The target is a chemotaxis phosphatase CheX-like domain-containing protein from Nitrospinota.

Target sequence: MQFLESEIQKYNKLVWSTLLGFDIEPESGTYNFSSEDTVTGSVQVTGKWNGVISLYLPSALVARITETMFSLNSGDSSPETKKDAIGELINMIGGNIKSMLPQPSSLSTPIFSMEGQSQQFPYTKRVTECKFVCNGNPFMLSLYEQTKDPNEK

Starting minibinder: MRRRRRYRRRFRRHLRRRLPPLPRLLERLERAASSASDEAEEEAREEMQFVASQIEQIQERLRELQ

A model of the two together, with the target as the first chain:
Amino acid sequence: MQFLESEIQKYNKLVWSTLLGFDIEPESGTYNFSSEDTVTGSVQVTGKWNGVISLYLPSALVARITETMFSLNSGDSSPETKKDAIGELINMIGGNIKSMLPQPSSLSTPIFSMEGQSQQFPYTKRVTECKFVCNGNPFMLSLYEQTKDPNEK
Amino acid sequence: MRRRRRYRRRFRRHLRRRLPPLPRLLERLERAASSASDEAEEEAREEMQFVASQIEQIQERLRELQ
């Protein structure tokens, strides 16, 4: 059983349905995420618990999220608008995950990697990987826990 | 500047559309908890906490976007 897995599955479903009107389901399939088609948003958590919350989304789903969130026509979004949308989404998801973590903890502003880019999280171990499907689009939410703290002995 | 105001206005409108169903969802969960036994009641009350947190987050974001 992964760290907070069932809670994250339940709450993430709630966030997607309430914020976007999208239904998602947990998925344990074999879909592979390639950096060429994946947009990543992440936030750092600092405080009593230290780590990273990372959301991995295929380009098609990012476009749909952005168009829905800002009432745009198909094809009308820019990379900046997509980052705005993913930022709002990960802030909402992150705020609720933060509430499940030891307090006090705080969230950073989001960091983004667009298609063809990737993010590295040094000194962390992945403690959670929750895969989902939204209208045939697989996506993933991961938690990384800090394994070393430069400020500790 | 006008692009940033348009983003804020559009997202604010979006949140205003998403918010009203949440109190209704909370009412449905409360009714479910009242008619449930032990384990089902606990699950309903846990979900109520998440919905309440979601409402609070959306309300806070709406305040920031004004």

All the structures and binding effects described here are computed, and none has been measured.

## Binder positions 22 and 61

Does L22H + R61K show enhanced predicted affinity over the starting design, our first reference? No, it is greatly diminished. In the reference, Leu22 on the binder's first helix rests against target Thr18, and Arg61 on its second helix forms a salt bridge with target Glu88. The candidate has no reliable placement on the target, so although lysine keeps the positive charge, we cannot tell whether the bridge survives.

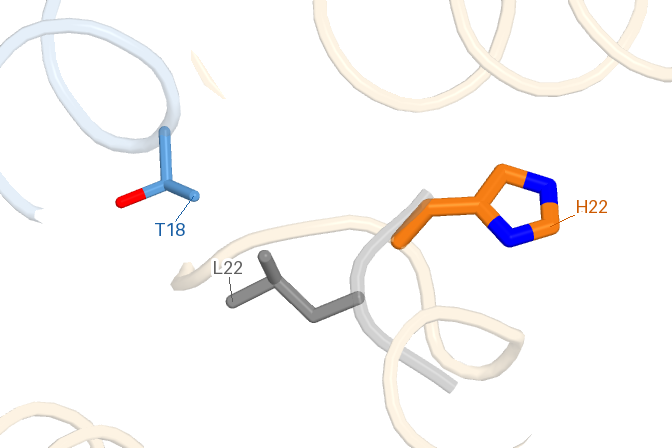
L22H beside target Thr18, laid onto the earlier pose, with the old side chain gray, the new one orange and the target blue. The close-ups each come from a single predicted structure, whose polar contacts are dashed; only those that persist from model to model count as bonds in the text.

## Binder positions 10, 11, 51 and 53

Does R10H + F11I + V51I + S53V leave predicted binding better or worse? Much worse. Binder Arg10 normally hydrogen-bonds to the backbone of target Phe70 and Ser71, while binder Phe11 lies against Met69, Phe70 and Glu88. Val51 touches target Leu14, and Ser53 has no lasting partner. Shortening two interface side chains may be costly, but the candidate's pose is too uncertain to show it.

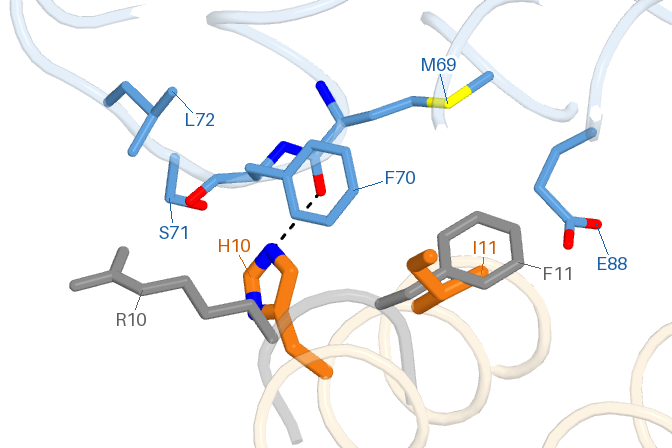
F11I and R10H near target Met69, Phe70, Ser71 and Glu88.

## Binder positions 54 and 58

What happens to binding with Q54M + I58F? It likely goes up, and this candidate becomes the reference. Both second-helix positions keep their contact with target Met92. Methionine gives up Gln54's hydrogen bonds to target Tyr11, Thr18 and Asn96, while the larger Phe58 also reaches target Leu19. This greasy patch seems to reward nonpolar coverage, though neither replacement can claim the gain alone.

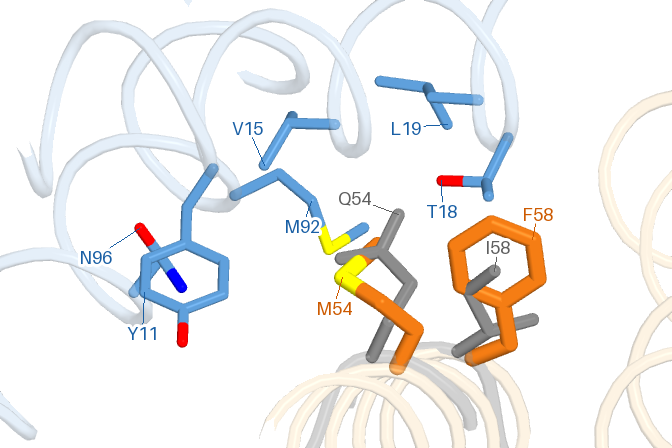
Q54M and I58F near target Tyr11, Thr18, Leu19, Met92 and Asn96.

## Binder positions 4, 7, 22 and 23

Is R4Q + Y7R + L22N + P23E predicted to bind more tightly than the reference? Yes, and all four replacements carry forward into the new reference. Binder Tyr7 hydrogen-bonded to target Glu88; arginine instead makes a salt bridge with Asp84, staying against Phe70 and reaching Thr81. Binder Asn22 keeps leucine's contact with target Thr18 and adds a hydrogen bond to its backbone.

Positions 4 and 23 make no steady contact before or after. Elsewhere, binder His14 gains a backbone hydrogen bond to target Thr68, and Met54 and Phe58 settle against Thr18, though Phe11 and Gln57 lose some packing. The new polar pairings plausibly help.

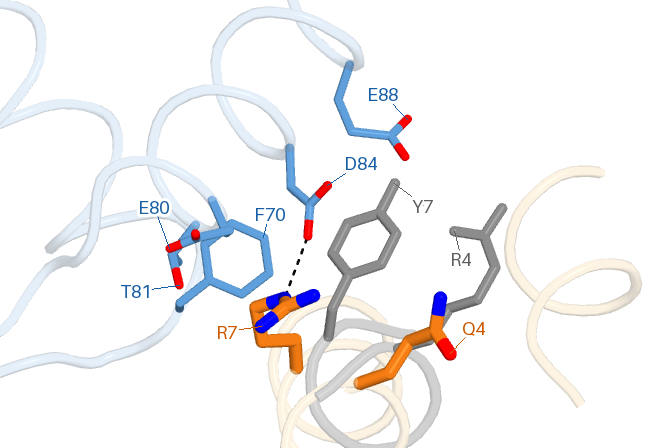
Y7R and R4Q with target Phe70, Thr81, Asp84 and Glu88.

## Binder positions 8, 47, 49 and 51

Is modelled binding better or worse with R8N + E47L + Q49A + V51I? Far worse. Binder Leu47 packs against target Leu14, which glutamate only grazed, but Ile51 loses valine's faint contact with Thr18. Positions 8 and 49 stay off the target. Binder Asn22 also loses its hydrogen bond and Arg7 leaves target Thr81, although Met54 gains packing. These mixed changes do not readily explain so large a drop.

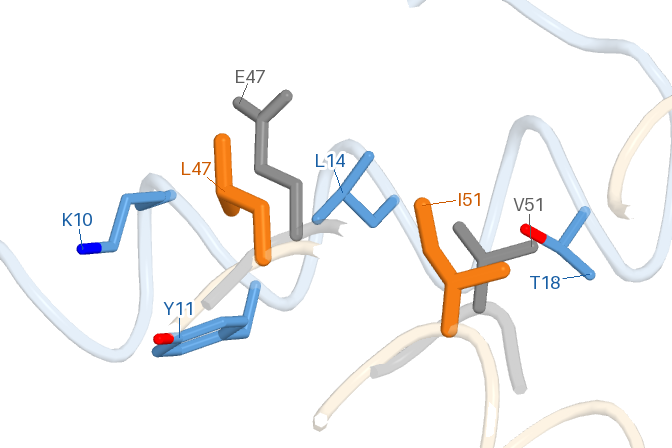
E47L and V51I near target Lys10, Tyr11, Leu14 and Thr18.

## Binder positions 47 and 52

What does E47L + A52R do to binding? It likely falls sharply, and no dependable complex emerges. In the reference, binder Glu47 just brushes target Leu14 and Ala52 has no steady contact. A long, charged arginine could disturb the binder's own helix packing, but that is conjecture.

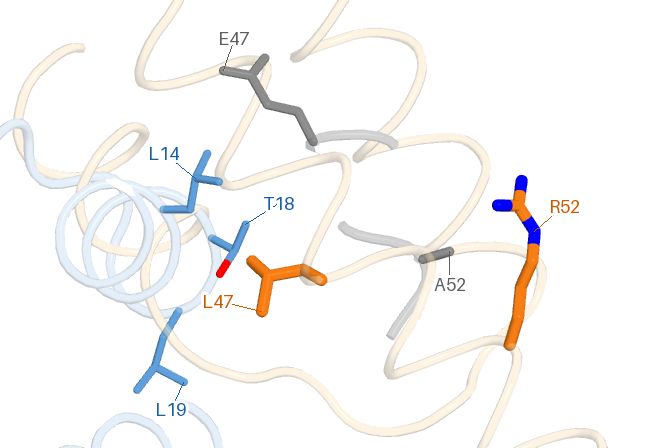
E47L and A52R, laid onto the earlier pose, near target Leu14, Thr18 and Leu19.

## Binder positions 13 and 57

Does R13A + Q57V enhance predicted affinity? No, it is comparable, and the reference stays. Binder position 13 has no stable partner either way. Val57 packs against target Met92, which glutamine hardly reached, but this extra nonpolar contact brings no evident gain.

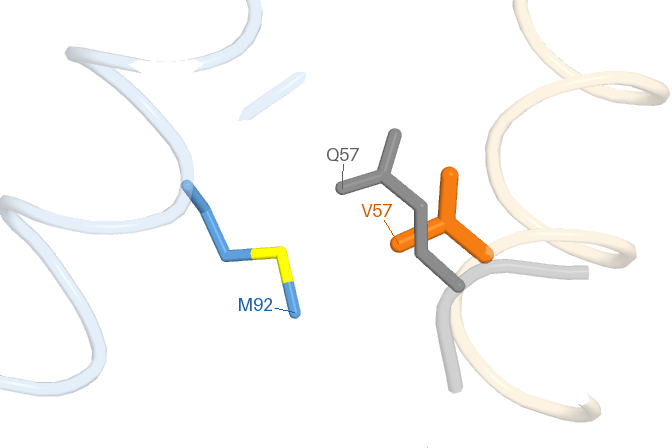
Q57V beside target Met92.

## Binder positions 7, 15, 46 and 50

Should we expect better or worse binding from R7Q + L15V + E46Q + F50Y? Much worse, with no trustworthy pose. The glutamines remove the charges behind the salt bridges from binder Arg7 to target Asp84 and from binder Glu46 to target Lys10. Tyrosine adds a hydroxyl where binder Phe50 nestles among target Tyr11, Leu14, Val15 and Asn96, and valine shortens Leu15, which skims target Leu19. Their effects cannot be separated.

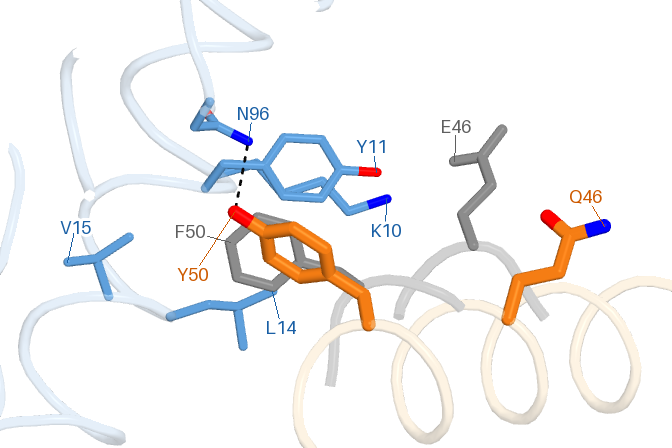
F50Y and E46Q near target Lys10, Tyr11, Leu14, Val15 and Asn96.

## Binder positions 18 and 54

How does binding respond to R18W + M54L? It likely goes down. Binder Arg18 hydrogen-bonds to the backbone of target Ser17 and Thr18 and leans on Leu19; tryptophan trades all this for packing against Leu20 and Gly21. Binder Leu54 extends methionine's Thr18 contact to Leu14, Val15 and Met92. The added packing may not repay the lost hydrogen bonds.

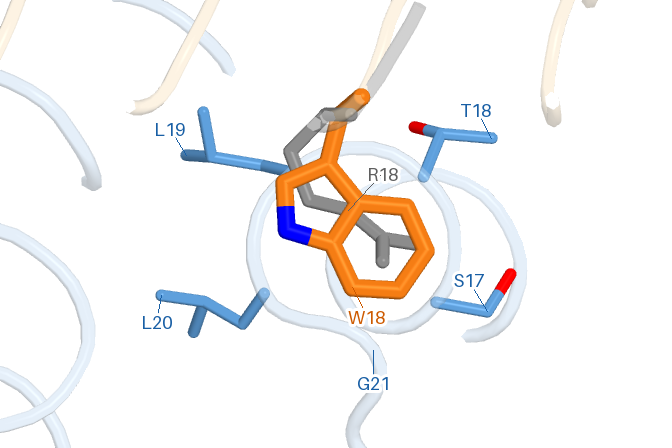
R18W with target Ser17, Thr18, Leu19, Leu20 and Gly21.

## Binder positions 30 and 47

Does E30A + E47L show greater computed affinity than the reference? No, about the same, so it is not kept. Binder position 30 stays off the target, and Leu47 only skims target Lys10, Tyr11 and Leu14. Since E47L is tolerated here, its companions, including A52R, are the likelier causes of the two earlier drops involving it.

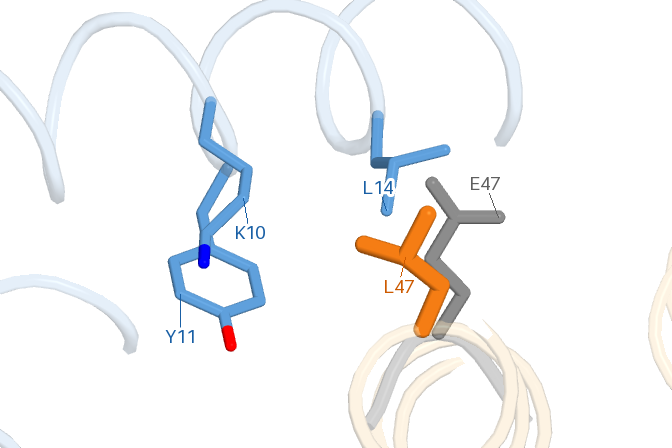
E47L near target Lys10, Tyr11 and Leu14.

## Binder positions 22 and 58

Does N22H + F58S leave the binder better or worse off? Far worse in predicted binding, and its position on the target is unresolved. Serine is too small to cover target Thr18, Leu19 and Met92 as binder Phe58 does, and histidine may not reproduce Asn22's hydrogen bond to the Thr18 backbone. Either could matter.

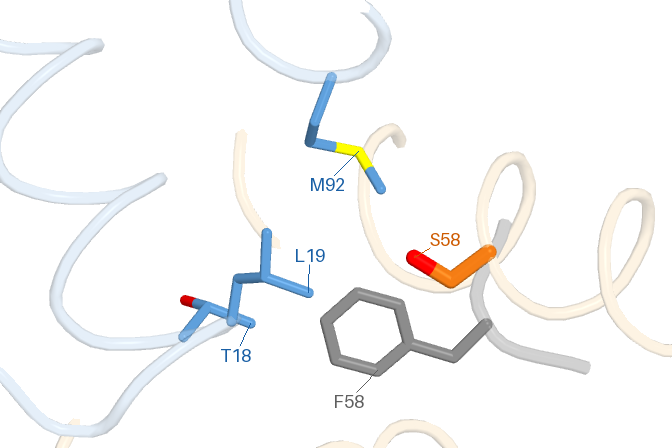
F58S near target Thr18, Leu19 and Met92.

## Binder positions 10, 47, 50 and 58

What happens to binding with R10L + E47I + F50Y + F58W? It likely drops steeply, leaving no credible pose. Leucine's side chain cannot make binder Arg10's hydrogen bonds to the target backbone at Phe70 and Ser71. Position 47 is peripheral, but both second-helix phenylalanines grow and gain polar groups, which may suit their largely nonpolar sites poorly.

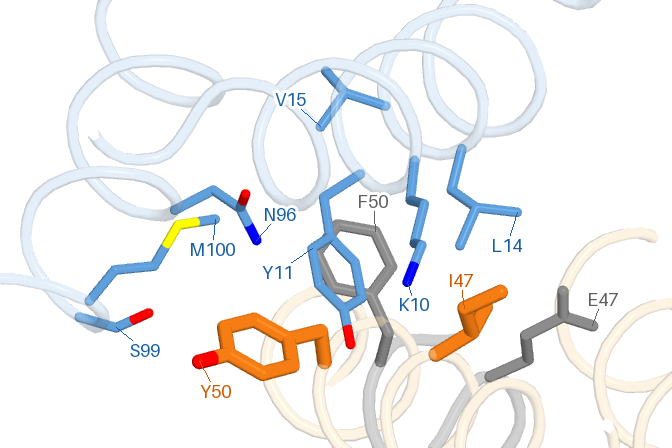
F50Y and E47I near target Lys10, Tyr11, Leu14, Val15 and Asn96.

## Binder positions 51 and 59

Is predicted affinity enhanced by V51T + Q59R? No, it is similar, and the reference holds. Binder Thr51 loses valine's slight touch on target Thr18, position 59 remains out of contact, and Met54 picks up target Val15. Position 51 seems to accept a polar residue of valine's size.

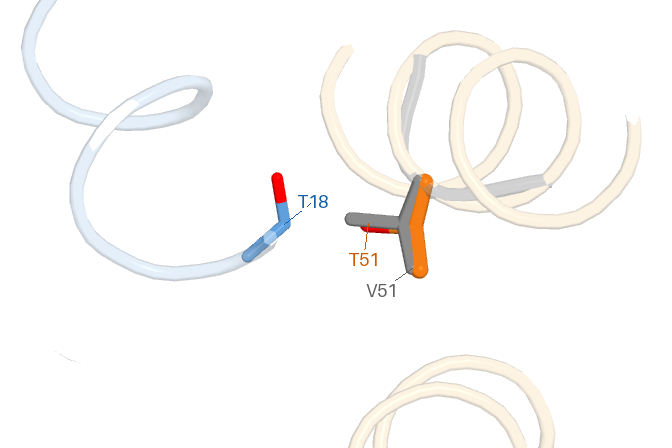
V51T near target Thr18.

## Binder positions 14, 18, 47 and 50

Does H14V + R18K + E47S + F50E make modelled binding better or worse? Much worse, and the complex cannot be placed with confidence. Valine cannot supply binder His14's hydrogen bonds to the backbone of target Leu19 and Thr68, and lysine lacks Arg18's broad hydrogen-bonding head. Beside the marginal position 47, Glu50 would put a charge against target Leu14 and Val15. Any of these could contribute.

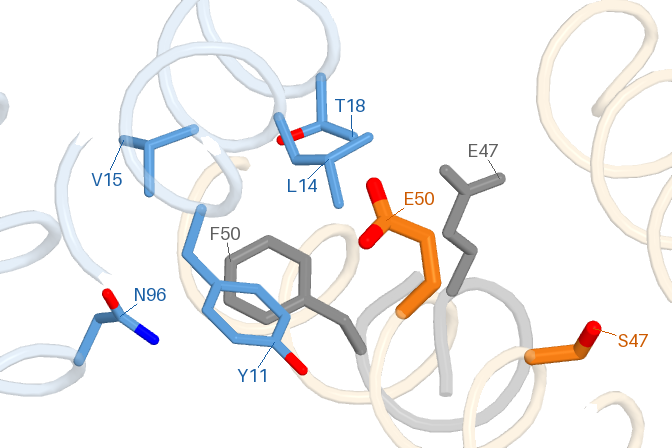
F50E and E47S, laid onto the earlier pose, near target Tyr11, Leu14, Val15 and Asn96.

## Binder positions 11, 18, 46 and 58

Where does binding go with F11E + R18K + E46K + F58Y? Likely far down, with no convincing pose. In the reference arrangement, binder Glu11 would face target Glu88 and binder Lys46 would face target Lys10, inviting repulsion at both sites. The other replacements alter the backbone bonding at target Ser17 and Thr18 and bring a hydroxyl toward Leu19 and Met92.

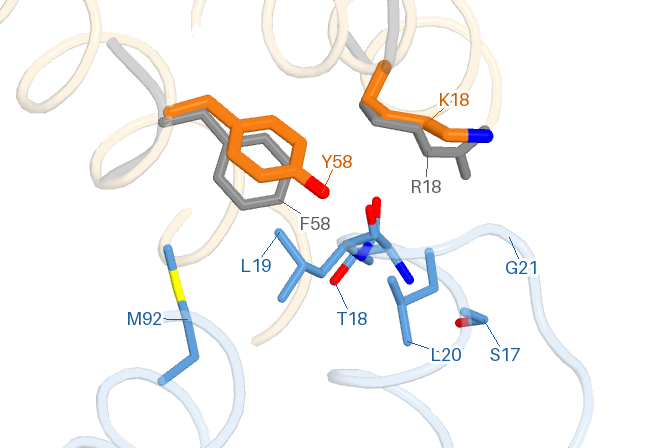
R18K and F58Y, laid onto the earlier pose, near target Ser17, Thr18, Leu19 and Met92.

## Binder positions 14 and 54

Does H14D + M54R raise predicted affinity? No, it is strongly diminished, and the binding geometry is uncertain. Aspartate cannot normally donate hydrogen bonds to the backbone carbonyls around binder His14. Arginine brings a charge to where binder Met54 rests on target Thr18. Both sites may be poor homes for a charge.

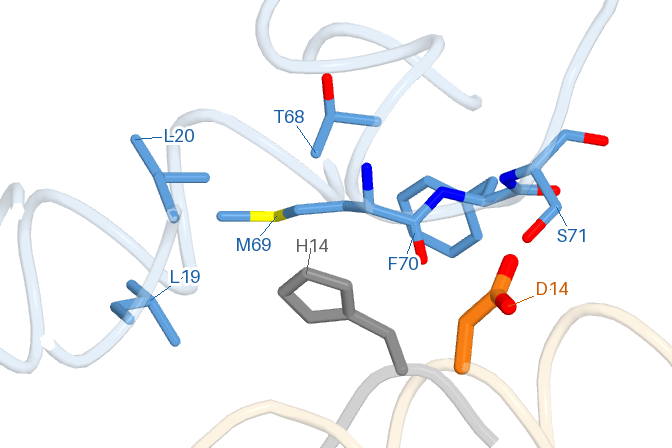
H14D, laid onto the earlier pose, near target Leu19, Thr68, Met69 and Phe70.

## Binder positions 14 and 58

Is binding expected to be better or worse with H14V + F58Q? Far worse. Binder Val14 touches target Met69 and Ser71, but histidine's hydrogen bonds to Leu19 and Thr68 are gone. Binder Gln58 finds a hydrogen bond to the target's Thr18 backbone while giving up the ring's packing on Thr18, Leu19 and Met92. New contacts from binder Arg10, Val51 and Met54 apparently cannot compensate.

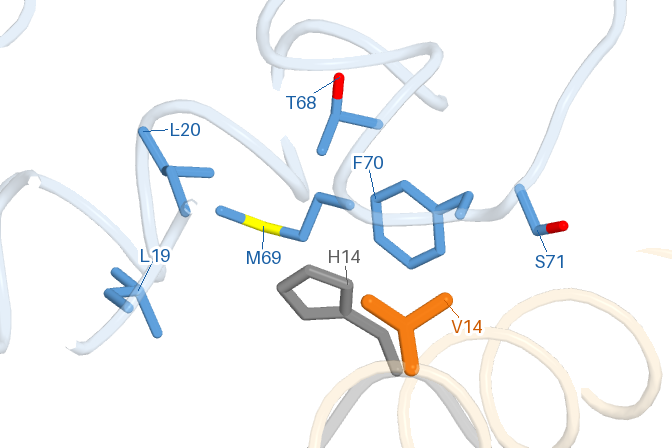
H14V near target Leu19, Thr68, Met69 and Ser71.

## Binder positions 14, 18, 50 and 61

What becomes of binding with H14I + R18T + F50L + R61H? It likely declines steeply, and the binder shifts on the target. Binder Ile14 and Thr18 make none of their predecessors' backbone hydrogen bonds, and Asn22 loses its hold on target Thr18. Binder Leu50 gains target Lys10 but drops Val15 and Asn96, while His61 reduces the Glu88 salt bridge to a hydrogen bond and touches Met92. The lost polar anchors may explain the shift.

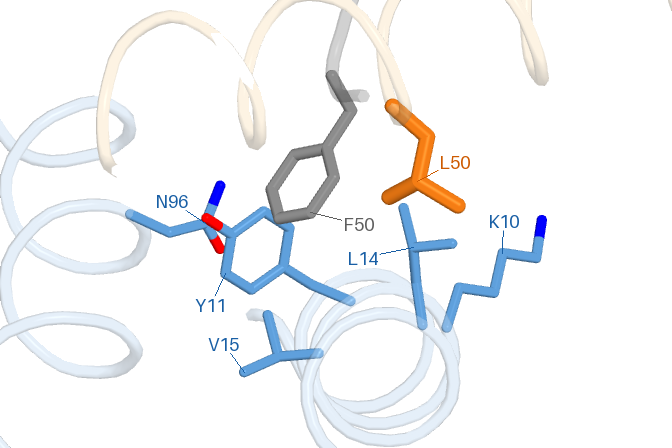
F50L near target Lys10, Tyr11, Leu14, Val15 and Asn96.

## Binder positions 7, 10, 46 and 50

Does R7N + R10Q + E46V + F50L show enhanced predicted affinity over the reference? No, it is comparable, and is not adopted. Binder Asn7 swaps a salt bridge for hydrogen bonds to target Thr81 and Asp84, Gln10 hydrogen-bonds to Ser71, and both stay against Phe70. Binder Val46 gives up the bridge to target Lys10, while Leu50 packs on Lys10, Tyr11 and Leu14. These charges therefore look dispensable, and F50L is unlikely to explain the previous drop alone.

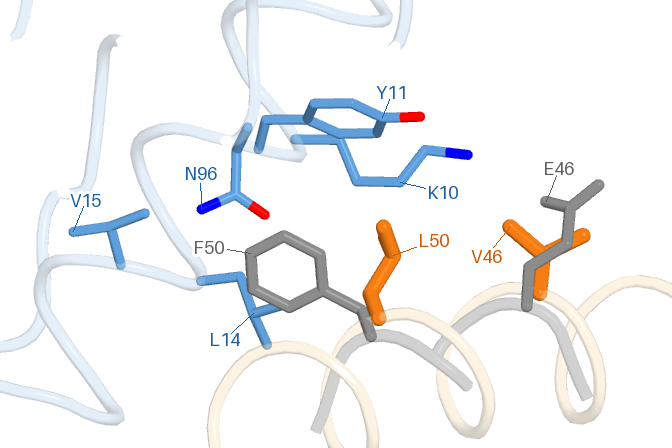
F50L and E46V near target Lys10, Tyr11, Leu14, Val15 and Asn96.

## What the target wants

The best design carries R4Q + Y7R + L22N + P23E + Q54M + I58F. It is predicted to bind far better than the start, with a confidently modelled interface.

Final sequence: MRRQRRRRRRFRRHLRRRLPPNERLLERLERAASSASDEAEEEAREEMQFVASMIEQFQERLRELQ

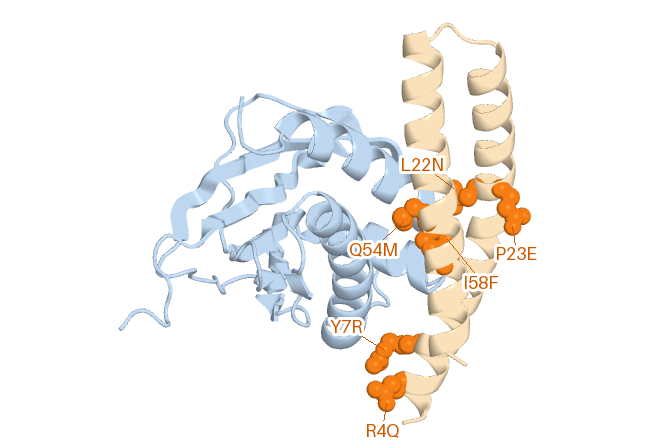
The final complex, with the target pale blue, the binder pale orange and the changed side chains as orange spheres.

On the binder's first helix, the predictions favor side chains that hydrogen-bond to the target backbone: His14 to Leu19 and Thr68, Arg18 to Ser17 and Thr18, and Asn22 to Thr18. Every candidate replacing His14 or Arg18 ranks lower, though always with other changes present. Binder Phe11 supplies a ring against target Met69 and Phe70. Positions 7 and 10 suit arginine, but accept asparagine and glutamine respectively, which keep polar contacts.

On the second helix, the predictions favor nonpolar coverage: phenylalanine or leucine at 50 against target Tyr11 and Leu14, methionine at 54 against Thr18, and phenylalanine at 58 across Thr18, Leu19 and Met92. Binder Arg61's salt bridge to target Glu88 looks worth keeping, while Glu46's bridge to Lys10 seems optional.

Because replacements come in groups, the warnings are inferences. The predictions argue against charges at binder positions 11, 14, 50 and 54, histidine at 22, tyrosine at 50, isoleucine at 51, arginine at 52, and small, polar or bulkier substitutes for Phe58.